# Fitting a minibinder to a head-to-tail stopper

The binder covered a helix and the neighboring strands and loops of the head-to-tail stopper from Streptosporangiaceae. The helix presented small and aliphatic residues alongside acidic ones, while the strands carried basic side chains.

Target sequence: MTDRVLEQALADGRREALALMRDTCTIERKSGTSFDPTTGKNTATWAPVYTGPCRVKATAAGNDVQFGEGEATLHKYEIRLPWDAAPEVRREDRVTVTASDDQWVLGRHLEVVDVGFNGTSTARRITVEDRS

Starting binder, 94 residues: GEIKTVTDANGTTFVFDVDYDDYEVRLIDADGNATLKKENDDYVLIVLEDKDGDIVFVAVDFDDDEIYVFQEDDDGNNVLIIIDADGNQTIYIQ

Predicted complex (target, then binder):
């Protein structure tokens, strides 16, 4: 075995994983609060962490959520990012899916609850939940 | 050639016929979808979509007669499996 073939295969796998990322998201981190004189309230401010392609996948149980019967607000997603994207993403960051065929997830603010590690990975996996 | 079976973490099985002497790989059977990509004569990359929609990458290394499998386990850890010419597997979890 040569390390060259393994490295090339991993690089090719990373390229193919990126090609499968047909969704788009933004990831933001709370940077502080600001006073909104119109509302009289302090509101969170957010700084960008990532904007770009992703692959959004509901959990194995994600499609069994029933509207009108309770539990409709507990949605959990796995999001795959390019393998080298946003290495600083961490728990409590906010994710918004801005383009996807999954109409339910679009525009929702999702909270990062777990971040995968990416040693020999072809993509970076994060787990997010709808906490609203 | 030689028959190689890959079963991923979700239980999806892919069966390949690998001919190391002729640098050829053919998909014999799959419980999912497979696309073969050949970039050069040193290896072929196989992109697999399992029954649950998870992606597994398989590379057949014709230089060393080995197979590399890049996948995730149920806990989301990245797993590299190296299958040598004799069929012995070494598993790296990271």
């Amino acid at each position: 075995m040569t390390d060259r073939v393994l490295e090339q295969a991993l690089a090719d796998g990373r390229r193919e994983a990126l090609a499968l990322m047909r969704d788009t998201c933004t990831i933001e981190r709370k940077s502080g609060t600001s006073f909104d004189p119109t509302t009289g309230k302090n509101t969170a401010t957010w700084a960008p962490v990532y904007t770009g392609p992703c692959r959004v996948k509901a959990t194995a149980a994600g499609n069994d959520v029933q509207f009108g019967e309770g539990e409709a607000t507990l949605h959990k997603y796995e999001i795959r990012l390019p393998w080298d994207a946003a290495p600083e993403v961490r728990r409590e960051d906010r994710v918004t899916v801005t383009a996807s065929d999954d109409q339910w997830v679009l525009g929702r603010h999702l909270e990062v609850v777990d971040v995968g590690f990416n040693g020999t990975s072809t993509a970076r996996r994060i787990t997010v939940e709808d906490r609203s | 050639g030689e028959i190689k079976t890959v079963t991923d973490a979700n239980g999806t099985t892919f069966v390949f016929d690998v001919d190391y002497d002729d640098y050829e790989v053919r998909l014999i059977d799959a419980d999912g979808n497979a696309t073969l990509k050949k970039e050069n004569d040193d290896y072929v990359l196989i992109v697999l979509e399992d029954k649950d929609g998870d992606i597994v990458f398989v590379a057949v290394d014709f230089d060393d007669d080995e197979i590399y499998v890049f996948q995730e386990d149920d806990d989301g850890n990245n797993v590299l499996i190296i299958i040598d010419a004799d069929g012995n597997q070494t598993i790296y979890i990271q």

All structures and outcomes here were computed, and none was measured. Each variant was made from the best design so far, called the parent, and every mutation was in the binder.

## Glutamate 66 to lysine

Glutamate 66 to lysine had no appreciable predicted effect on binding, and the parent was kept. Neither side chain at this strand 7 position made steady contact with the target, which probably explains why the charge reversal was tolerated.

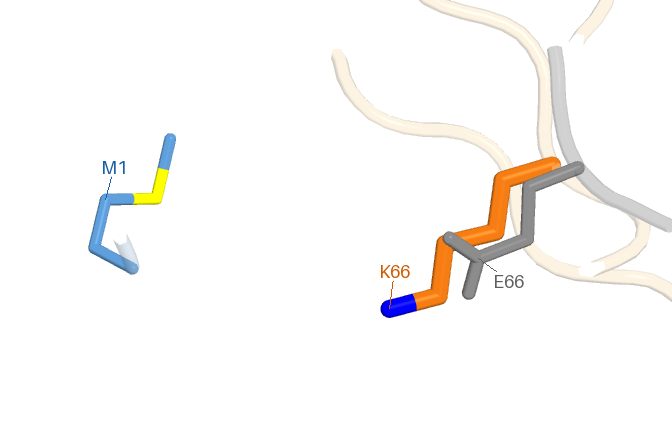
Glutamate 66 to lysine near target Met1, with the old side chain gray, the new one orange and target residues blue. These views use one predicted model apiece and draw its polar contacts as dashes; the text follows the consensus of the predictions, so the two can differ.

## Lysine 37 to valine, aspartate 61 to serine, aspartate 63 to leucine

This variant was predicted to be a worse binder than the parent and was dropped. On strand 4, Val37 still touched target Glu16 but could not form the lysine's salt bridge. Ser61 only grazed target Val5, against which the aspartate had rested, while Leu63 gained contact with that valine. No single mutation could be blamed.

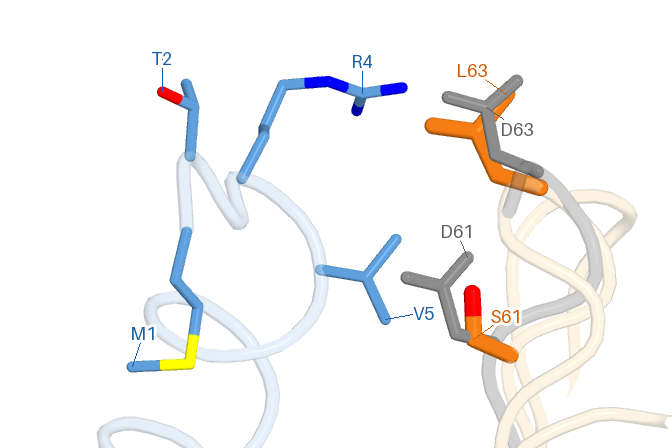
Aspartate 61 to serine and aspartate 63 to leucine, near target Arg4 and Val5.

## Tyrosine 43 to asparagine, glycine 53 to aspartate, phenylalanine 70 to leucine

Against the parent, this combination lost heavily on predicted binding and was discarded. Binder Tyr43 had lain along target Val5, Gln8 and Ala9 and hydrogen-bonded to Asp12. Binder Phe70 had covered target Leu6, Ala9 and Leu10, and the Gly53 backbone had bonded to target Arg55. The variant could not be placed reliably, perhaps because shrinking two aromatics removed too much packing.

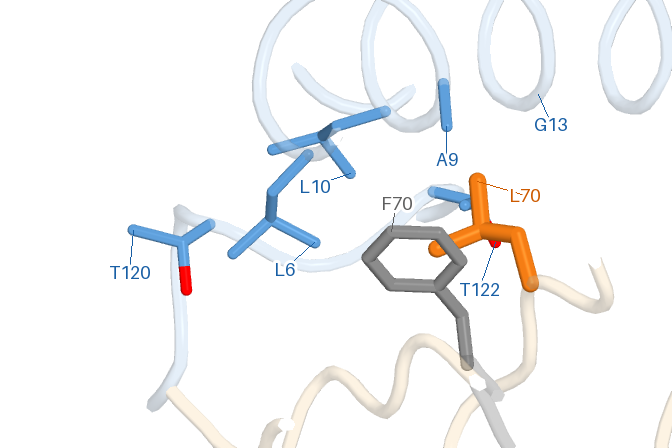
Phenylalanine 70 to leucine, near target Leu6, Ala9 and Leu10.

## Phenylalanine 57 to tyrosine, aspartate 64 to tyrosine, aspartate 73 to glutamate

Modeling suggested that these mutations cost the binder much of its affinity, so the parent stayed. On strand 6, Phe57 had sat against target Gly13, Glu16, Ala17 and Thr122, whereas both loop aspartates lacked steady contacts. An added hydroxyl may have been hard to bury there, but no dependable complex emerged to check this, and the mutation was not isolated.

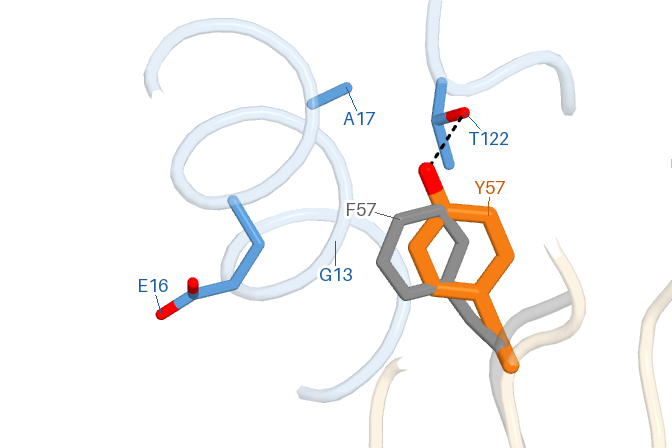
Phenylalanine 57 to tyrosine, near target Gly13, Glu16, Ala17 and Thr122.

## Lysine 37 to valine, leucine 45 to isoleucine, aspartate 63 to glutamate

This variant's predicted binding was far weaker than the parent's, and it was set aside. Its placement was uncertain. In the parent, Leu45 on strand 5 had touched target Asp12, Lys37 had paired with target Glu16, and Asp63 had no steady partner. Isoleucine branches closer to the backbone than leucine and may have fitted the helix poorly.

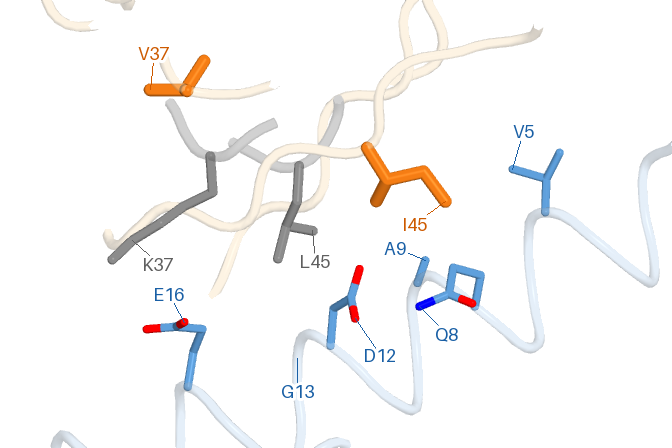
Leucine 45 to isoleucine and lysine 37 to valine, near target Asp12, Gly13 and Glu16.

## Tyrosine 23 to arginine, leucine 45 to phenylalanine, aspartate 63 to valine

These mutations were predicted to be favorable, and the variant became the parent. Where leucine had reached only target Asp12, Phe45 spread across Ala9, Asp12, Gly13 and Glu16. Val63 gained contact with target Val5, while position 23 stayed out of contact. Alanine and glycine leave a shallow helix surface that plausibly suited a flat ring, although the credit belonged to the set as a whole.

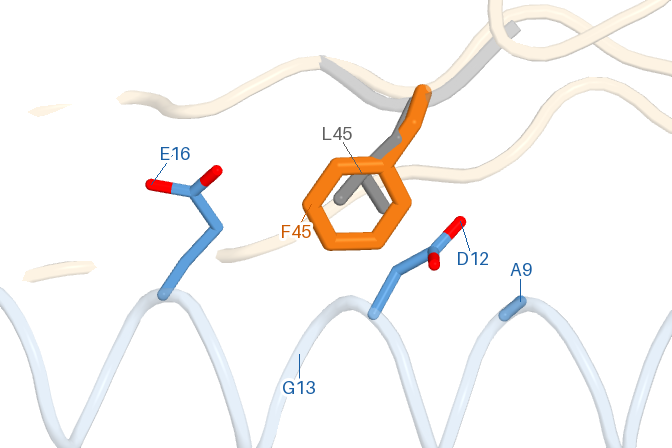
Leucine 45 to phenylalanine, near target Ala9, Asp12, Gly13 and Glu16.

## Lysine 37 to isoleucine, tyrosine 68 to arginine, glutamine 94 to asparagine

This variant was modeled as a far worse binder than its parent and was discarded. Binder Tyr68 had covered target Val5 and Leu6 and hydrogen-bonded to Asp3, while the terminal Gln94 had touched target Asn118. Isoleucine could not keep the salt bridge to target Glu16. Arginine beside a nonpolar patch may have been costly, but the variant gave no trustworthy structure.

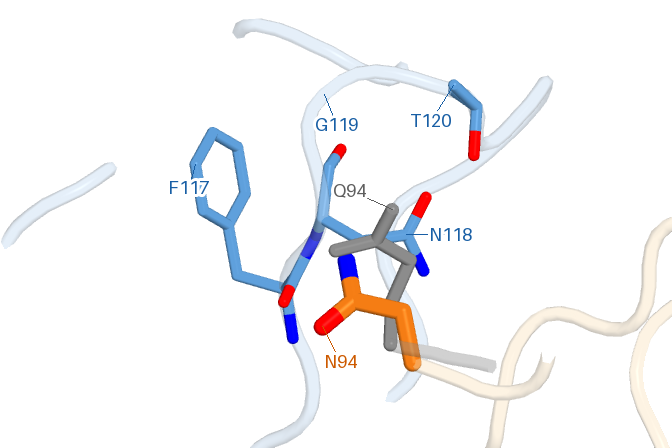
Glutamine 94 to asparagine, overlaid on the parent's pose near target Phe117 and Asn118.

## Phenylalanine 45 to valine

Against the parent, phenylalanine 45 to valine lost badly on predicted binding, so the ring stayed. No convincing arrangement on the target remained. A short, beta-branched side chain presumably could not span target Ala9 to Glu16, and this lone mutation showed how much the position mattered.

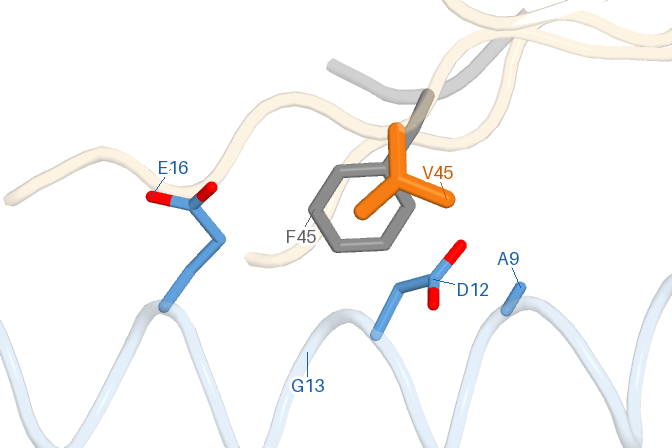
Phenylalanine 45 to valine, near target Ala9, Asp12, Gly13 and Glu16.

## Glutamate 39 to tyrosine, aspartate 52 to serine, isoleucine 82 to leucine

Modeling suggested that the binder lost affinity with these mutations, and they were not kept. Unlike the parent's glutamate, Tyr39 touched target Asp12 and hydrogen-bonded to Glu16. Position 52 remained out of contact, but Leu82 lost the isoleucine's contact with target Met1, and binder Leu80 left target Thr120. Those strand 8 losses may have outweighed the gains.

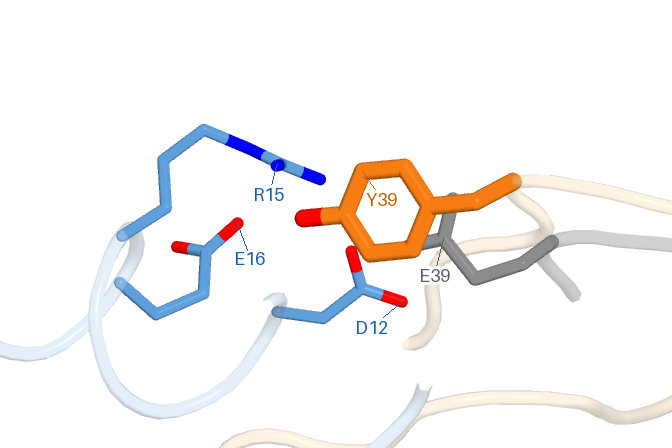
Glutamate 39 to tyrosine, near target Asp12, Arg15 and Glu16.

## Asparagine 77 to glutamate

With asparagine 77 to glutamate, predicted binding was stronger, and this variant became the parent. The loop asparagine had brushed target Arg125, yet glutamate made no steady contact, so direct contacts did not explain the gain. Elsewhere, binder Phe57 reached target Leu20 and binder Gln71 gained a backbone hydrogen bond with target Arg125, while other contacts disappeared. Extra negative charge may have suited this basic region.

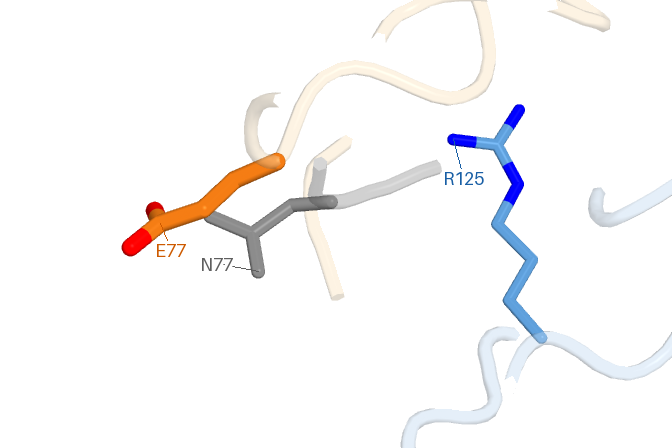
Asparagine 77 to glutamate, near target Arg125.

## Phenylalanine 70 to histidine

Phenylalanine 70 to histidine was predicted to be strongly unfavorable and was dropped. This strand 7 ring had rested on target Ala9, Leu10 and Thr122, and without it the binder had no well-defined placement. Histidine is smaller and more polar, so the patch probably needed a large hydrophobic ring, consistent with the earlier variant carrying leucine here.

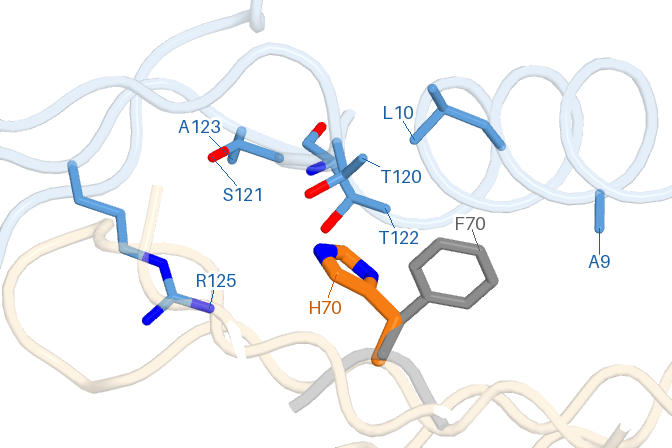
Phenylalanine 70 to histidine, overlaid on the parent's pose near target Ala9, Leu10 and Thr122.

## Lysine 38 to alanine, phenylalanine 45 to tyrosine, glutamate 72 to lysine

This variant was predicted to bind far worse than the parent and was discarded. No reliable complex was obtained, and each mutation offered a possible cause. Alanine removed a salt bridge to target Asp12, and tyrosine added a hydroxyl to a ring lying against the helix. Lysine brought positive charge toward a basic surface, where binder Glu72 had hydrogen-bonded with target Arg80 and Thr122.

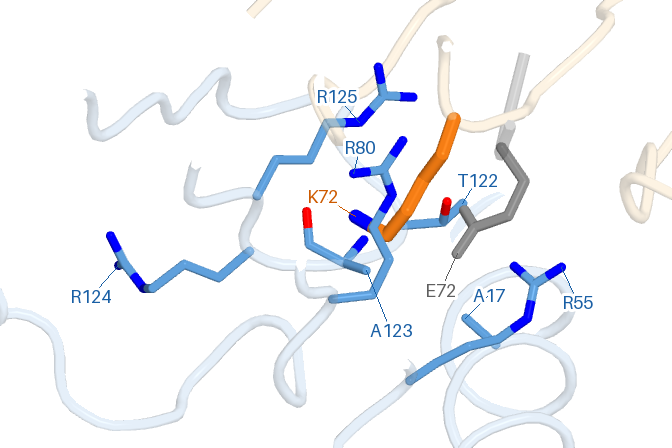
Glutamate 72 to lysine, overlaid on the parent's pose near target Arg55, Arg80 and Thr122.

## Valine 79 to aspartate

Against the parent, valine 79 to aspartate lost on computed binding and was not kept. On strand 8, packing against target Asn118 and Arg125 gave way to hydrogen bonds with Asn118 and Ser121. Binder Lys37 and Lys38 also lost their salt bridges. The new bonds perhaps failed to repay the cost of stripping water from a carboxylate.

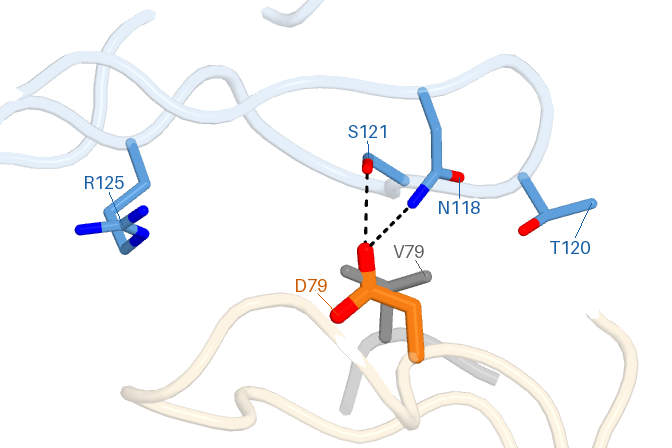
Valine 79 to aspartate, near target Asn118, Ser121 and Arg125.

## Valine 63 to glycine

Modeling suggested a large loss of affinity upon valine 63 to glycine, so valine stayed. The loop residue lost its contact with target Val5, the binder shifted, and salt bridges to target Asp12 and Glu16 broke. Glycine probably removed a hydrophobic anchor and loosened the loop as well.

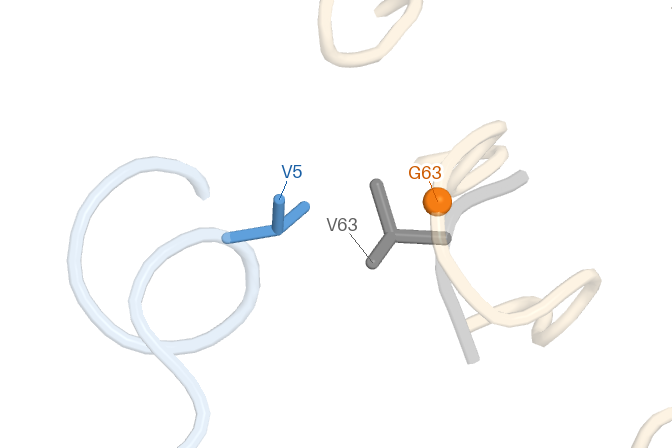
Valine 63 to glycine, near target Val5.

## Lysine 37 to valine

With lysine 37 to valine alone, predicted binding was on par with that of the parent, which was retained. Valine kept the packing against target Glu16 without the salt bridge. That bridge thus appeared dispensable, suggesting that earlier variants containing this mutation had suffered mainly from their other changes.

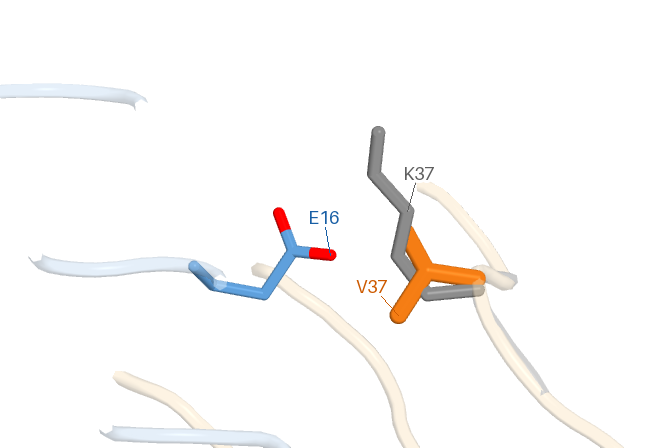
Lysine 37 to valine, near target Glu16.

## Valine 63 to isoleucine

Valine 63 to isoleucine had essentially no predicted effect, and the parent stood. Both side chains leaned on target Val5, so the extra carbon apparently added little.

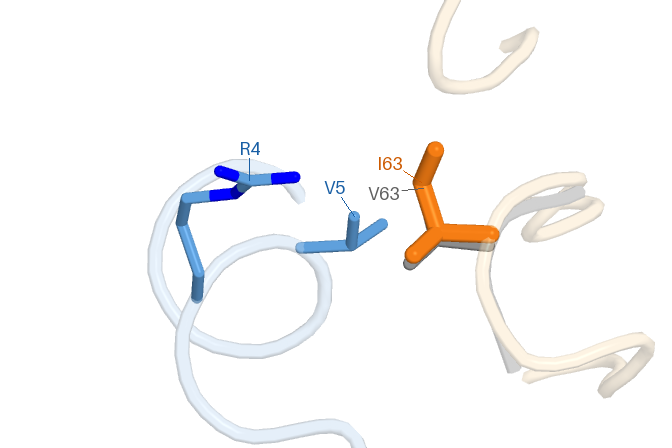
Valine 63 to isoleucine, near target Arg4 and Val5.

## Alanine 9 to aspartate

The alanine 9 to aspartate variant was predicted to bind about as well as the parent and was not adopted. This binder loop position made no steady target contact before or after, which probably left room for a charge.

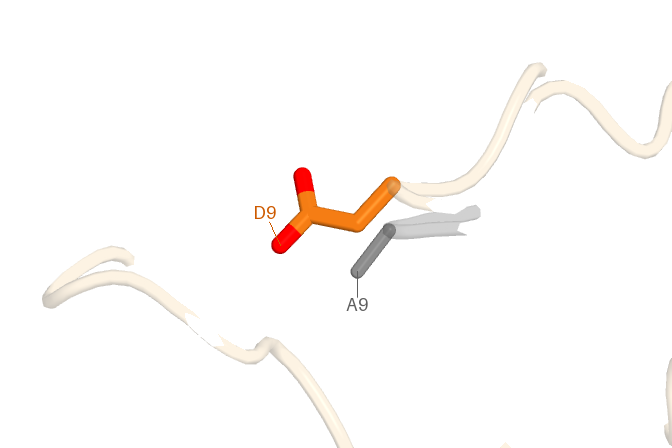
Alanine 9 to aspartate in the binder, with no target residue close enough to draw.

## The final design and what the target favored

The best design combined tyrosine 23 to arginine, leucine 45 to phenylalanine, aspartate 63 to valine and asparagine 77 to glutamate. It was predicted to bind far better than the start, with a confidently modeled interface.

Final binder: GEIKTVTDANGTTFVFDVDYDDREVRLIDADGNATLKKENDDYVFIVLEDKDGDIVFVAVDFVDDEIYVFQEDDDGENVLIIIDADGNQTIYIQ

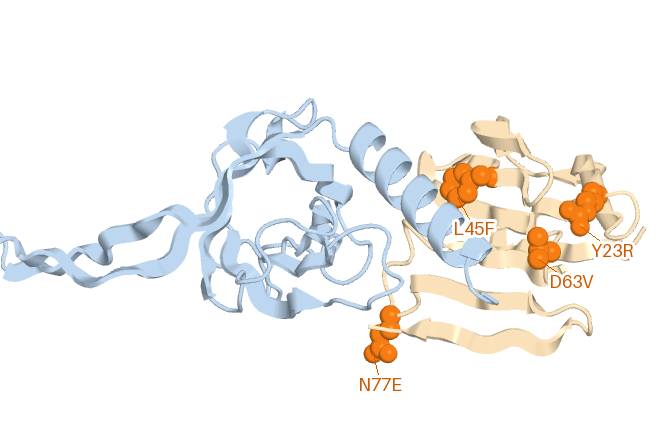
The final complex, with the target pale blue, the binder pale orange and side chains differing from the start as orange spheres.

The predictions favored an aromatic binder face against the target helix. Single mutations supported phenylalanine at binder positions 45 and 70, while support for Tyr43, Phe57 and Tyr68 came only from contacts and combined mutations. Around that core, they favored valine or isoleucine at 63 against target Val5, and valine over aspartate at 79. They also favored an acidic binder loop from Glu72 to Glu77, facing target Arg55, Lys57, Arg80 and Arg125.

Charge mattered little at binder positions 9, 37 and 66. The changes to avoid, according to the models, were shrinking the central rings or making them more polar, putting glycine at 63, and trading hydrophobic packing for extra hydrogen bonds.